# Sizing up edits to a minibinder for a bacterial protein

The target is a bacterial 3-keto-disaccharide hydrolase domain-containing protein.

Target sequence: MEYRFTKEAGNCGILVHASTPRALYAMFPKSMEVQMEHENAGDFWCIQMDITTDNMISRRGPKEEWGVVEGKARRIKNLTEGSEHALGEWNTMVIECFQDKIKVWVNGDFVNYGYNAGETSGQIAIQAEGAEVAFKTLNLTPIFRLSE

Starting binder: GRTYTFDVELRLSAKGKKQVMLFFHISPISKGNDLLRIRLVVVDKDGEIDEAELEVEVSEDDDTNEVIKEMISRLKEELGLN

A model of the two together, with the target as the first chain:
Amino acid sequence: MEYRFTKEAGNCGILVHASTPRALYAMFPKSMEVQMEHENAGDFWCIQMDITTDNMISRRGPKEEWGVVEGKARRIKNLTEGSEHALGEWNTMVIECFQDKIKVWVNGDFVNYGYNAGETSGQIAIQAEGAEVAFKTLNLTPIFRLSE
Amino acid sequence: GRTYTFDVELRLSAKGKKQVMLFFHISPISKGNDLLRIRLVVVDKDGEIDEAELEVEVSEDDDTNEVIKEMISRLKEELGLN
Repeated sequence: MEYRFTKEAGNCGILVHASTPRALYAMFPKSMEVQMEHENAGDFWCIQMDITTDNMISRRGPKEEWGVVEGKARRIKNLTEGSEHALGEWNTMVIECFQDKIKVWVNGDFVNYGYNAGETSGQIAIQAEGAEVAFKTLNLTPIFRLSE
Repeated sequence: GRTYTFDVELRLSAKGKKQVMLFFHISPISKGNDLLRIRLVVVDKDGEIDEAELEVEVSEDDDTNEVIKEMISRLKEELGLN
């Protein structure tokens, strides 16, 4: 998919494996969020479901703080710190979900990979808070393996 | 399964709202036919939730771009969005 913030930056993301009932903050379904907030594209945010990544202490913080509910460390930083183009420019994001695995690219850069996801099926959602986001080339394609 | 493509620009605006969410769910019905469900959820500044949902059978002969475009347009109209 391709996306851009039309004016100011805001909180935006793709929720995968999203439940129907609302959960966190009485708004967000149980899901894994792939963040699109400017400068943080490709971060995982755990929403009442967890995931395992490499180097989780450096990317999530101390293990005793990890969690999937309010007040816990739910964010897992992406592998790059600047895969996005400048604010207002188009970015391309690819998210692959296969079995327990989630893999993410931004502008061709590999930015995140997790396994042992707490949920392996559900809805796909696009969310926006505080801003307008434009999307084009939104593709939903079945896959039978992860890309390399 | 098949690829669902939306090639026209979609604008999702939470201006004047707390949150806006657009949900997609695709489930197979038969060979070449899927059930496509789209749900639009708006949370206003006071935390009040308004939502609308459409569910459409999609065949191999349908243009997925036009189907999704029409569904989102109708959902936005139902909720008073543009």

All structures and effects here are computed rather than measured, with each effect resting on how a prediction model rates the interface.

## 1. E9K and L12Q

Binder loop residue E9 rests against target W90 and A134. L12, in strand 2, contacts target I126, Q127 and A128 and pairs its backbone with V133. What happens when E9K reverses a charge and L12Q adds polarity?

Result: Predicted binding is weaker. K9 touches target E132 and A134, while Q12 exchanges its old partners for G130. Binder V8 replaces L10 in pairing with target F135, which suggests that the strand has slipped, perhaps for want of its leucine anchor.

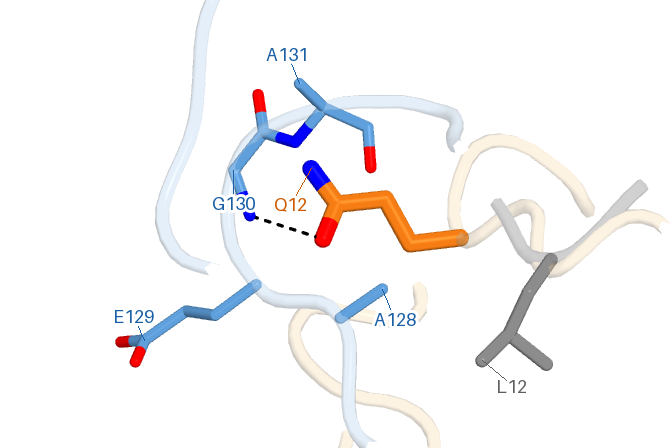
L12Q near target A128, E129, G130 and A131, with the old binder overlaid on the new pose (old side chain gray, new orange, target blue). In every panel, a dashed line is a polar contact in that particular model; only those that persist from model to model count as bonds in the text.

## 2. F6L and M21Q

In binder strand 1, F6 makes backbone hydrogen bonds to target T137 and L138 and leans on L138. M21, in strand 3, touches target L15, P29 and Q127. How do F6L and M21Q fare together?

Result: This mutant is expected to be a weaker binder. L6 keeps the same partners, while Q21 trades methionine's packing for a hydrogen bond to the backbone of target M27. Binder A14 also loses its backbone bond to target A131. The new bond may not repay those losses.

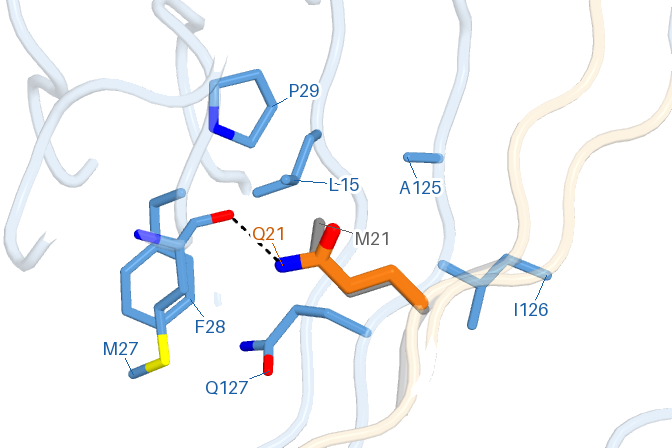
M21Q among target L15, M27, P29 and Q127.

## 3. F6L, S13D, K15T and Q19V

Binder F6 sits against target L138, S13 against E132, and Q19 against M27, F28 and E129. Loop residue K15 forms a salt bridge with target E8. What follows from F6L, S13D, K15T and Q19V?

Result: Predicted binding is stronger, and all four edits carry forward. V19 retains target F28 and E129, and binder L12 and A14 gain target F135 and G130, respectively. Valine's preference for strands may help, though no edit is isolated. The gain comes despite T15 giving up the salt bridge and D13 sitting near the like-charged target E132.

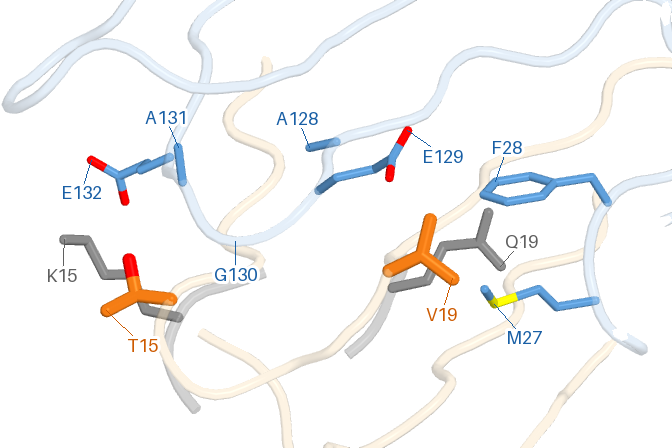
Q19V and K15T with target M27, F28 and A128 through E132.

## 4. V20F, L22F, R37V and E51F

Binder strand 3 pairs with target A128 and I126 through the backbones of V20 and L22. R37 has no lasting target contact, and E51, in strand 5, forms a salt bridge with target R22. What do the hydrophobic edits V20F, L22F, R37V and E51F bring?

Result: A weaker binder is expected than the best design so far. F22 adds packing against target I126, but binder F51 and I49 both lose target R22. The broken salt bridge or crowding by the rings could be responsible.

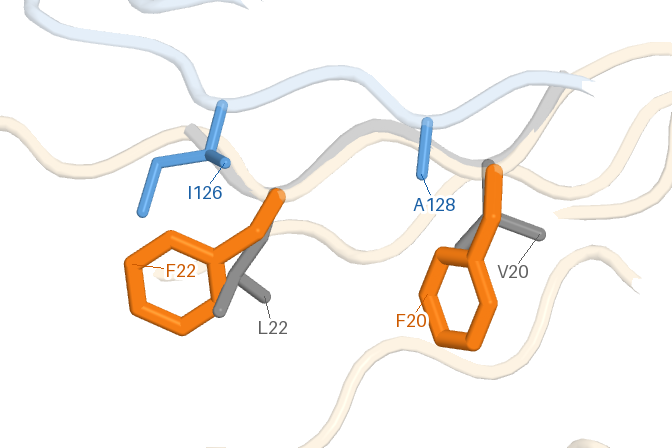
L22F and V20F beside target I126 and A128.

## 5. E9K and E51Y

Binder E9 lies against target W90 and A134, and E51 pairs with target R22. What if E9K and E51Y replace both acids?

Result: Predicted binding is much weaker. K9 sits near the positive target R4, while Y51 finds no lasting partner. Added repulsion and lost attraction plausibly compound each other.

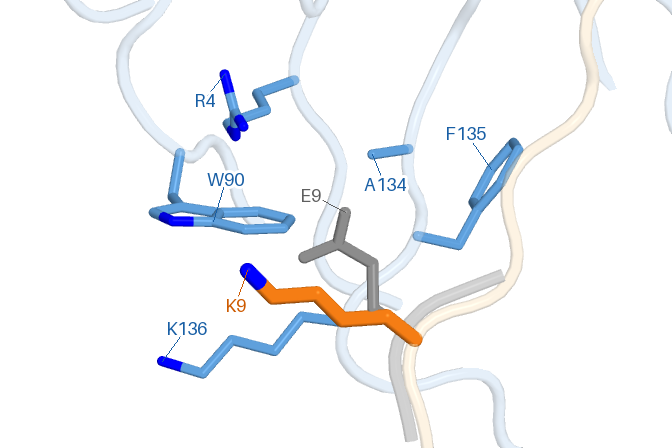
E9K with target R4, W90 and A134.

## 6. V56T

V56, in binder strand 5, makes no consistent contact with the target. Does V56T, which swaps a methyl for a hydroxyl, matter?

Result: Predicted binding is essentially unchanged, and the edit is not kept. T56 also stays off the interface, and its similar branched shape probably suits the strand.

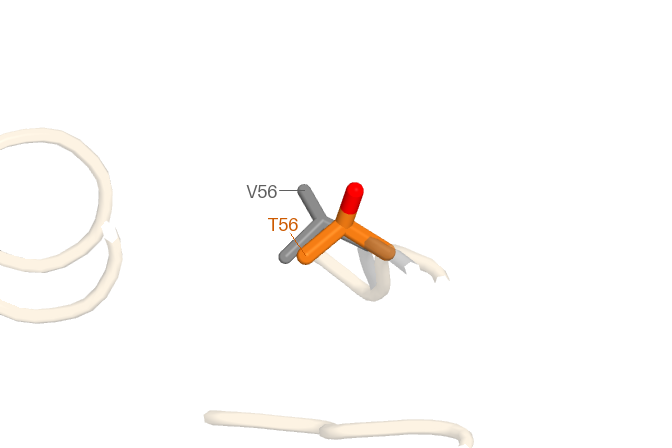
V56T, with no target residue near enough to draw.

## 7. R2N, D7K, K18N and I49M

In the binder's loops, R2 grazes target L140 and P142, and D7 grazes K136 and T137. On its strands, K18 meets target M27 and I49 meets target R22. Where do R2N, D7K, K18N and I49M lead?

Result: The mutant is expected to bind more weakly. The new residues keep nearly all the old partners, so the contacts leave the decline unexplained.

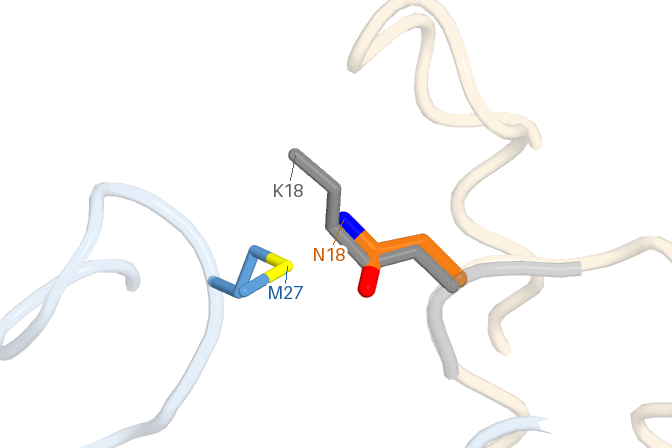
K18N next to target M27.

## 8. L10V and D50E

L10, in binder strand 2, shares a backbone hydrogen bond with target F135, while D50, in strand 5, has no regular target partner. What do the conservative edits L10V and D50E do?

Result: Predicted binding is stronger, making this the best design so far. V10 keeps the backbone bond and now nestles against target F135. Nearby, binder E9 gains a salt bridge to target R4, and R11 gains packing with target T6 and E132. Since E50 remains off the interface, a better-seated strand around V10 is the likelier explanation, although the edits are not tested separately.

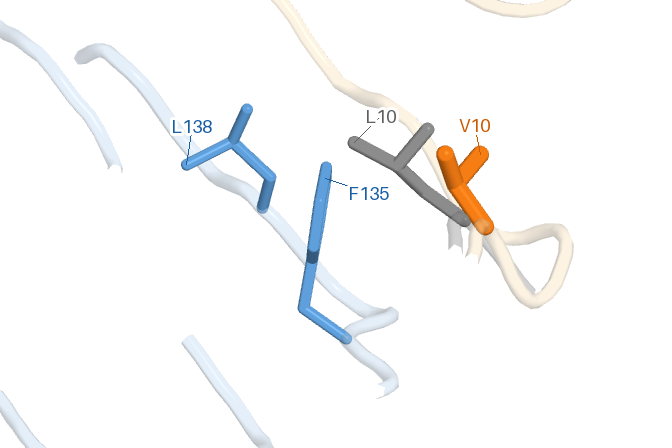
L10V beside target F135 and L138.

## 9. T3L

Binder loop residue T3 forms a hydrogen bond with target T141. How does the nonpolar replacement T3L compare?

Result: Predicted binding weakens. L3 rests against target N139, but its side chain cannot form a hydrogen bond. As a lone edit, it suggests that the polar link is worth more here than added packing.

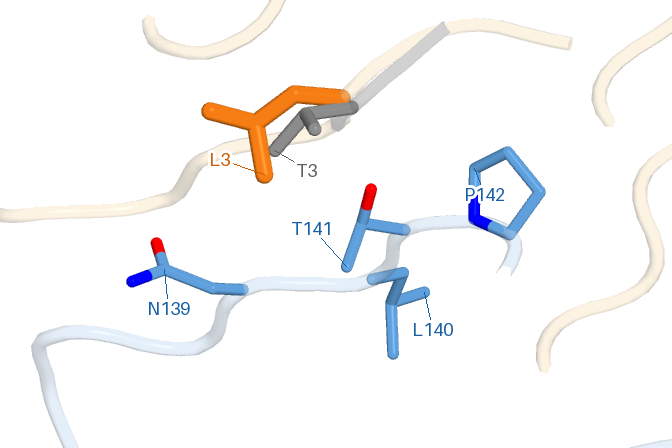
T3L near target N139, L140, T141 and P142.

## 10. Y4L, R11K, M21I and R39Q

Binder Y4 pairs its backbone with target L140. R11 forms a salt bridge with target E132 and touches T6 and A134. M21 contacts target Q127, and R39 lies near the like-charged target R22. What is the net effect of Y4L, R11K, M21I and R39Q?

Result: A much weaker binder is expected. L4 adds packing with target L140, I21 retains Q127, and Q39 leaves the interface. K11 keeps only target A134, and binder T3 loses its hydrogen bond. Lysine may be a poor substitute for arginine's broad guanidinium group, though the other edits could share the blame.

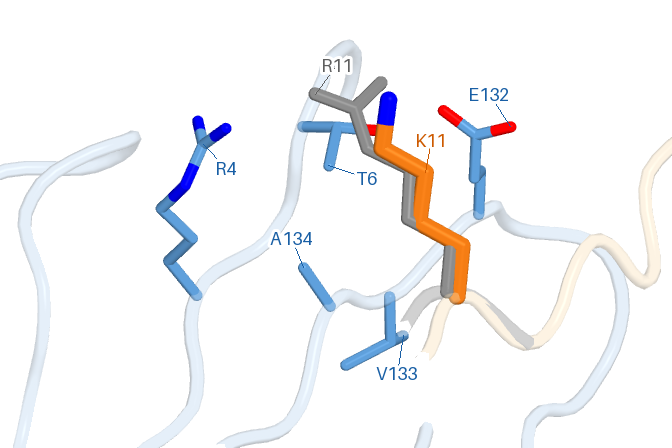
R11K with target R4, T6, E132 and A134.

## 11. L6N, V10I, K17R and M21E

Binder L6 pairs with target T137 and L138, V10 fits against F135, loop residue K17 skims G130, and M21 touches Q127. How do L6N, V10I, K17R and M21E play out?

Result: Predicted binding is weaker, even though E21 gains a salt bridge to target R22 and a hydrogen bond to Q127. I10 loses its packing with target F135, and E9 its bridge to target R4. Disturbance around strand 2 may outweigh the gains.

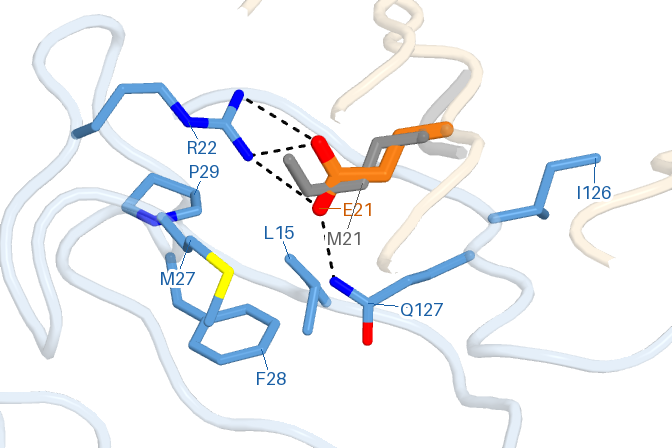
M21E among target R22, M27, P29 and Q127.

## 12. D13N and F23W

Binder D13 touches target E132, acid against acid. F23, in strand 3, covers target P29, Q123 and A125. What happens when D13N removes the charge and F23W enlarges the ring?

Result: The pair is expected to give a weaker binder. N13 forms a hydrogen bond with target E132, and W23 additionally reaches target A18. These apparently favorable contacts do not account for the outcome.

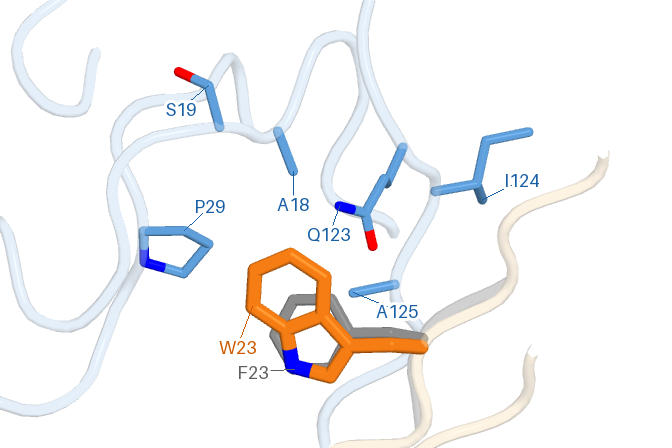
F23W with target A18, P29, Q123 and A125.

## 13. V20D and E51R

The backbone of binder V20 bonds to target A128, and E51 pairs with target R22. How does the design respond to V20D and E51R?

Result: Predicted binding is far weaker. D20 keeps the backbone bond, but R51 loses the salt bridge and V10 no longer presses on target F135. Aspartate's poor fit to strands and the lost attraction to target R22 may both contribute.

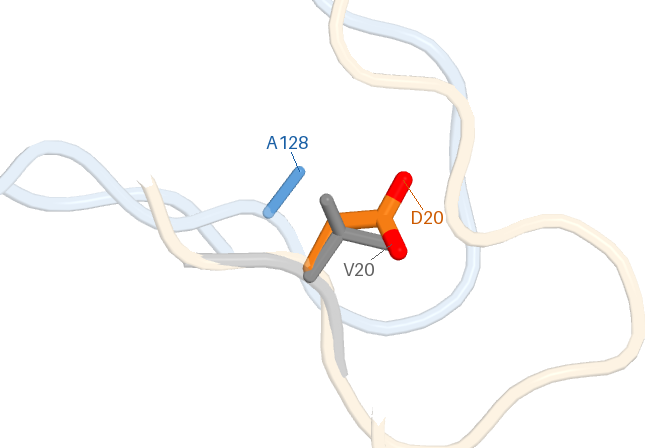
V20D beside target A128.

## 14. R2M

Near the binder's N-terminus, R2 only brushes target L140 and P142. What does R2M change?

Result: This is expected to be a weaker binder. M2 brushes the same residues, while binder I26 loses contact with target L140. The effect may be indirect, as the local contacts offer no clear cause.

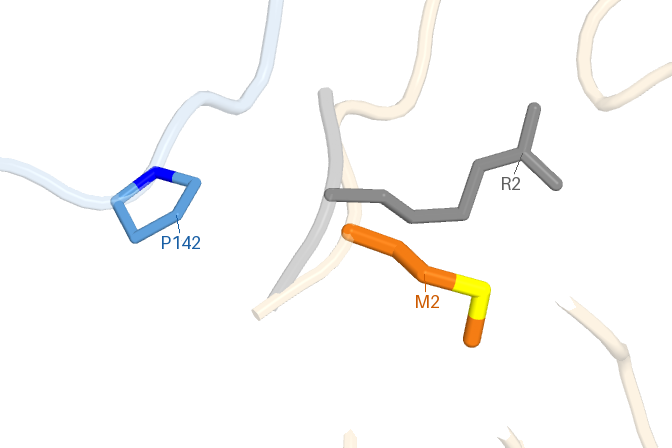
R2M near target P142.

## 15. L6F, T15Y, F23W and F24V

Binder L6 pairs with target T137 and L138, T15 skims G130 through E132, and F23 covers P29, Q123 and A125. Binder F24 bonds to the backbone of target I124 and rests against L138 and L140. What comes of redistributing bulk through L6F, T15Y, F23W and F24V?

Result: Predicted binding becomes much weaker. F6 gains packing with target L138, W23 reaches A18, and Y15 stays peripheral. V24 keeps its backbone bond but loses both target leucines. That loss is a plausible cause, although F23W also appears in the weaker mutant 12.

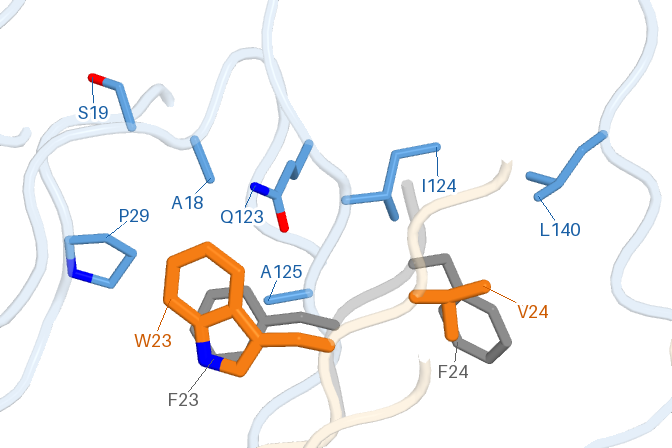
F23W and F24V with target A18, P29, Q123, I124 and L140.

## 16. M21Q

In the best design so far, M21 of strand 3 lies against target Q127. What does M21Q do on its own?

Result: Predicted binding is stronger, and the edit is kept. Q21 preserves that packing and forms hydrogen bonds to both target Q127 and the backbone of M27. Binder V19 gains contact with the same two residues.

In mutant 2, Q21 lacks the Q127 bond and replaces a methionine that also touches target L15 and P29. Here the amide seems to gain more and sacrifice less, probably because the surrounding sequence differs.

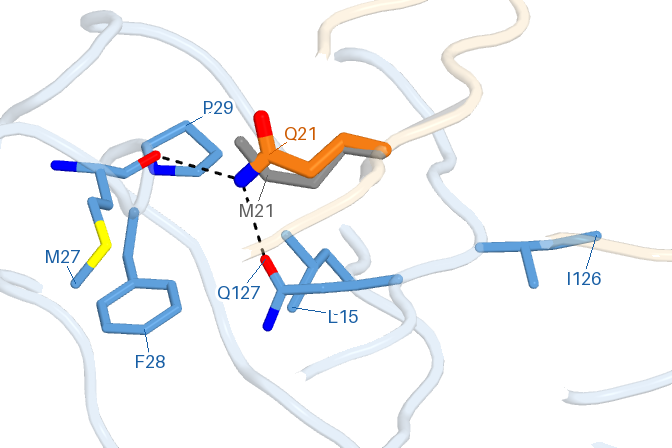
M21Q with target L15, M27, P29 and Q127.

## What does this target want from a binder?

Mutant 16 is the best overall, carrying F6L, L10V, S13D, K15T, Q19V, M21Q and D50E. It is expected to be a much stronger binder than the starting design, and its interface is modelled with confidence.

Final binder: GRTYTLDVEVRLDATGKKVVQLFFHISPISKGNDLLRIRLVVVDKDGEIEEAELEVEVSEDDDTNEVIKEMISRLKEELGLN

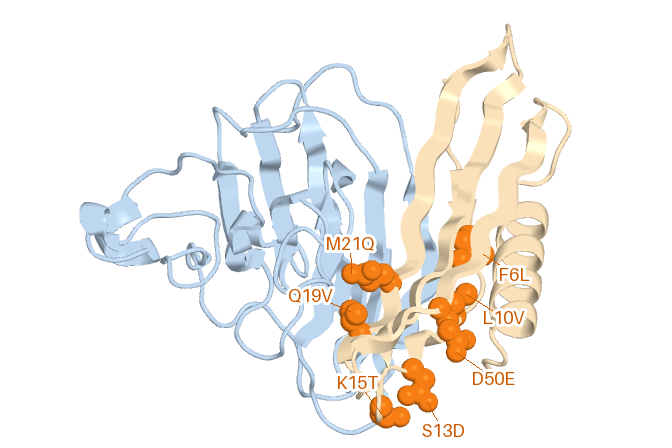
The final complex, with the target pale blue, the binder pale orange and side chains that differ from the start as orange spheres.

The predictions favor backbone pairing along two target segments. Binder Y4, L6, V10 and L12 follow target V133 to L140, while V20, L22 and F24 follow target I124 to A128. Fitted hydrophobic side chains accompany this pairing: a compact valine at binder position 10 against target F135, leucine at 12 against I126 and F135, and phenylalanines at 23 and 24 against P29 and the L138/L140 patch, respectively.

They also favor specific polar partners. Single edits support threonine at binder position 3 for target T141, glutamine at 21 when it can reach both M27 and Q127, and arginine over methionine at 2. Combined edits suggest keeping binder R11 for target E132, E51 for target R22, and an acid at 9 near target R4.

What the predictions disfavor, mostly on the evidence of grouped edits, is reversing those charges, putting polar side chains at binder positions 12 or 20, enlarging F23 or shrinking F24. Extra contacts alone do not ensure stronger predicted binding, especially when existing anchors are lost in exchange.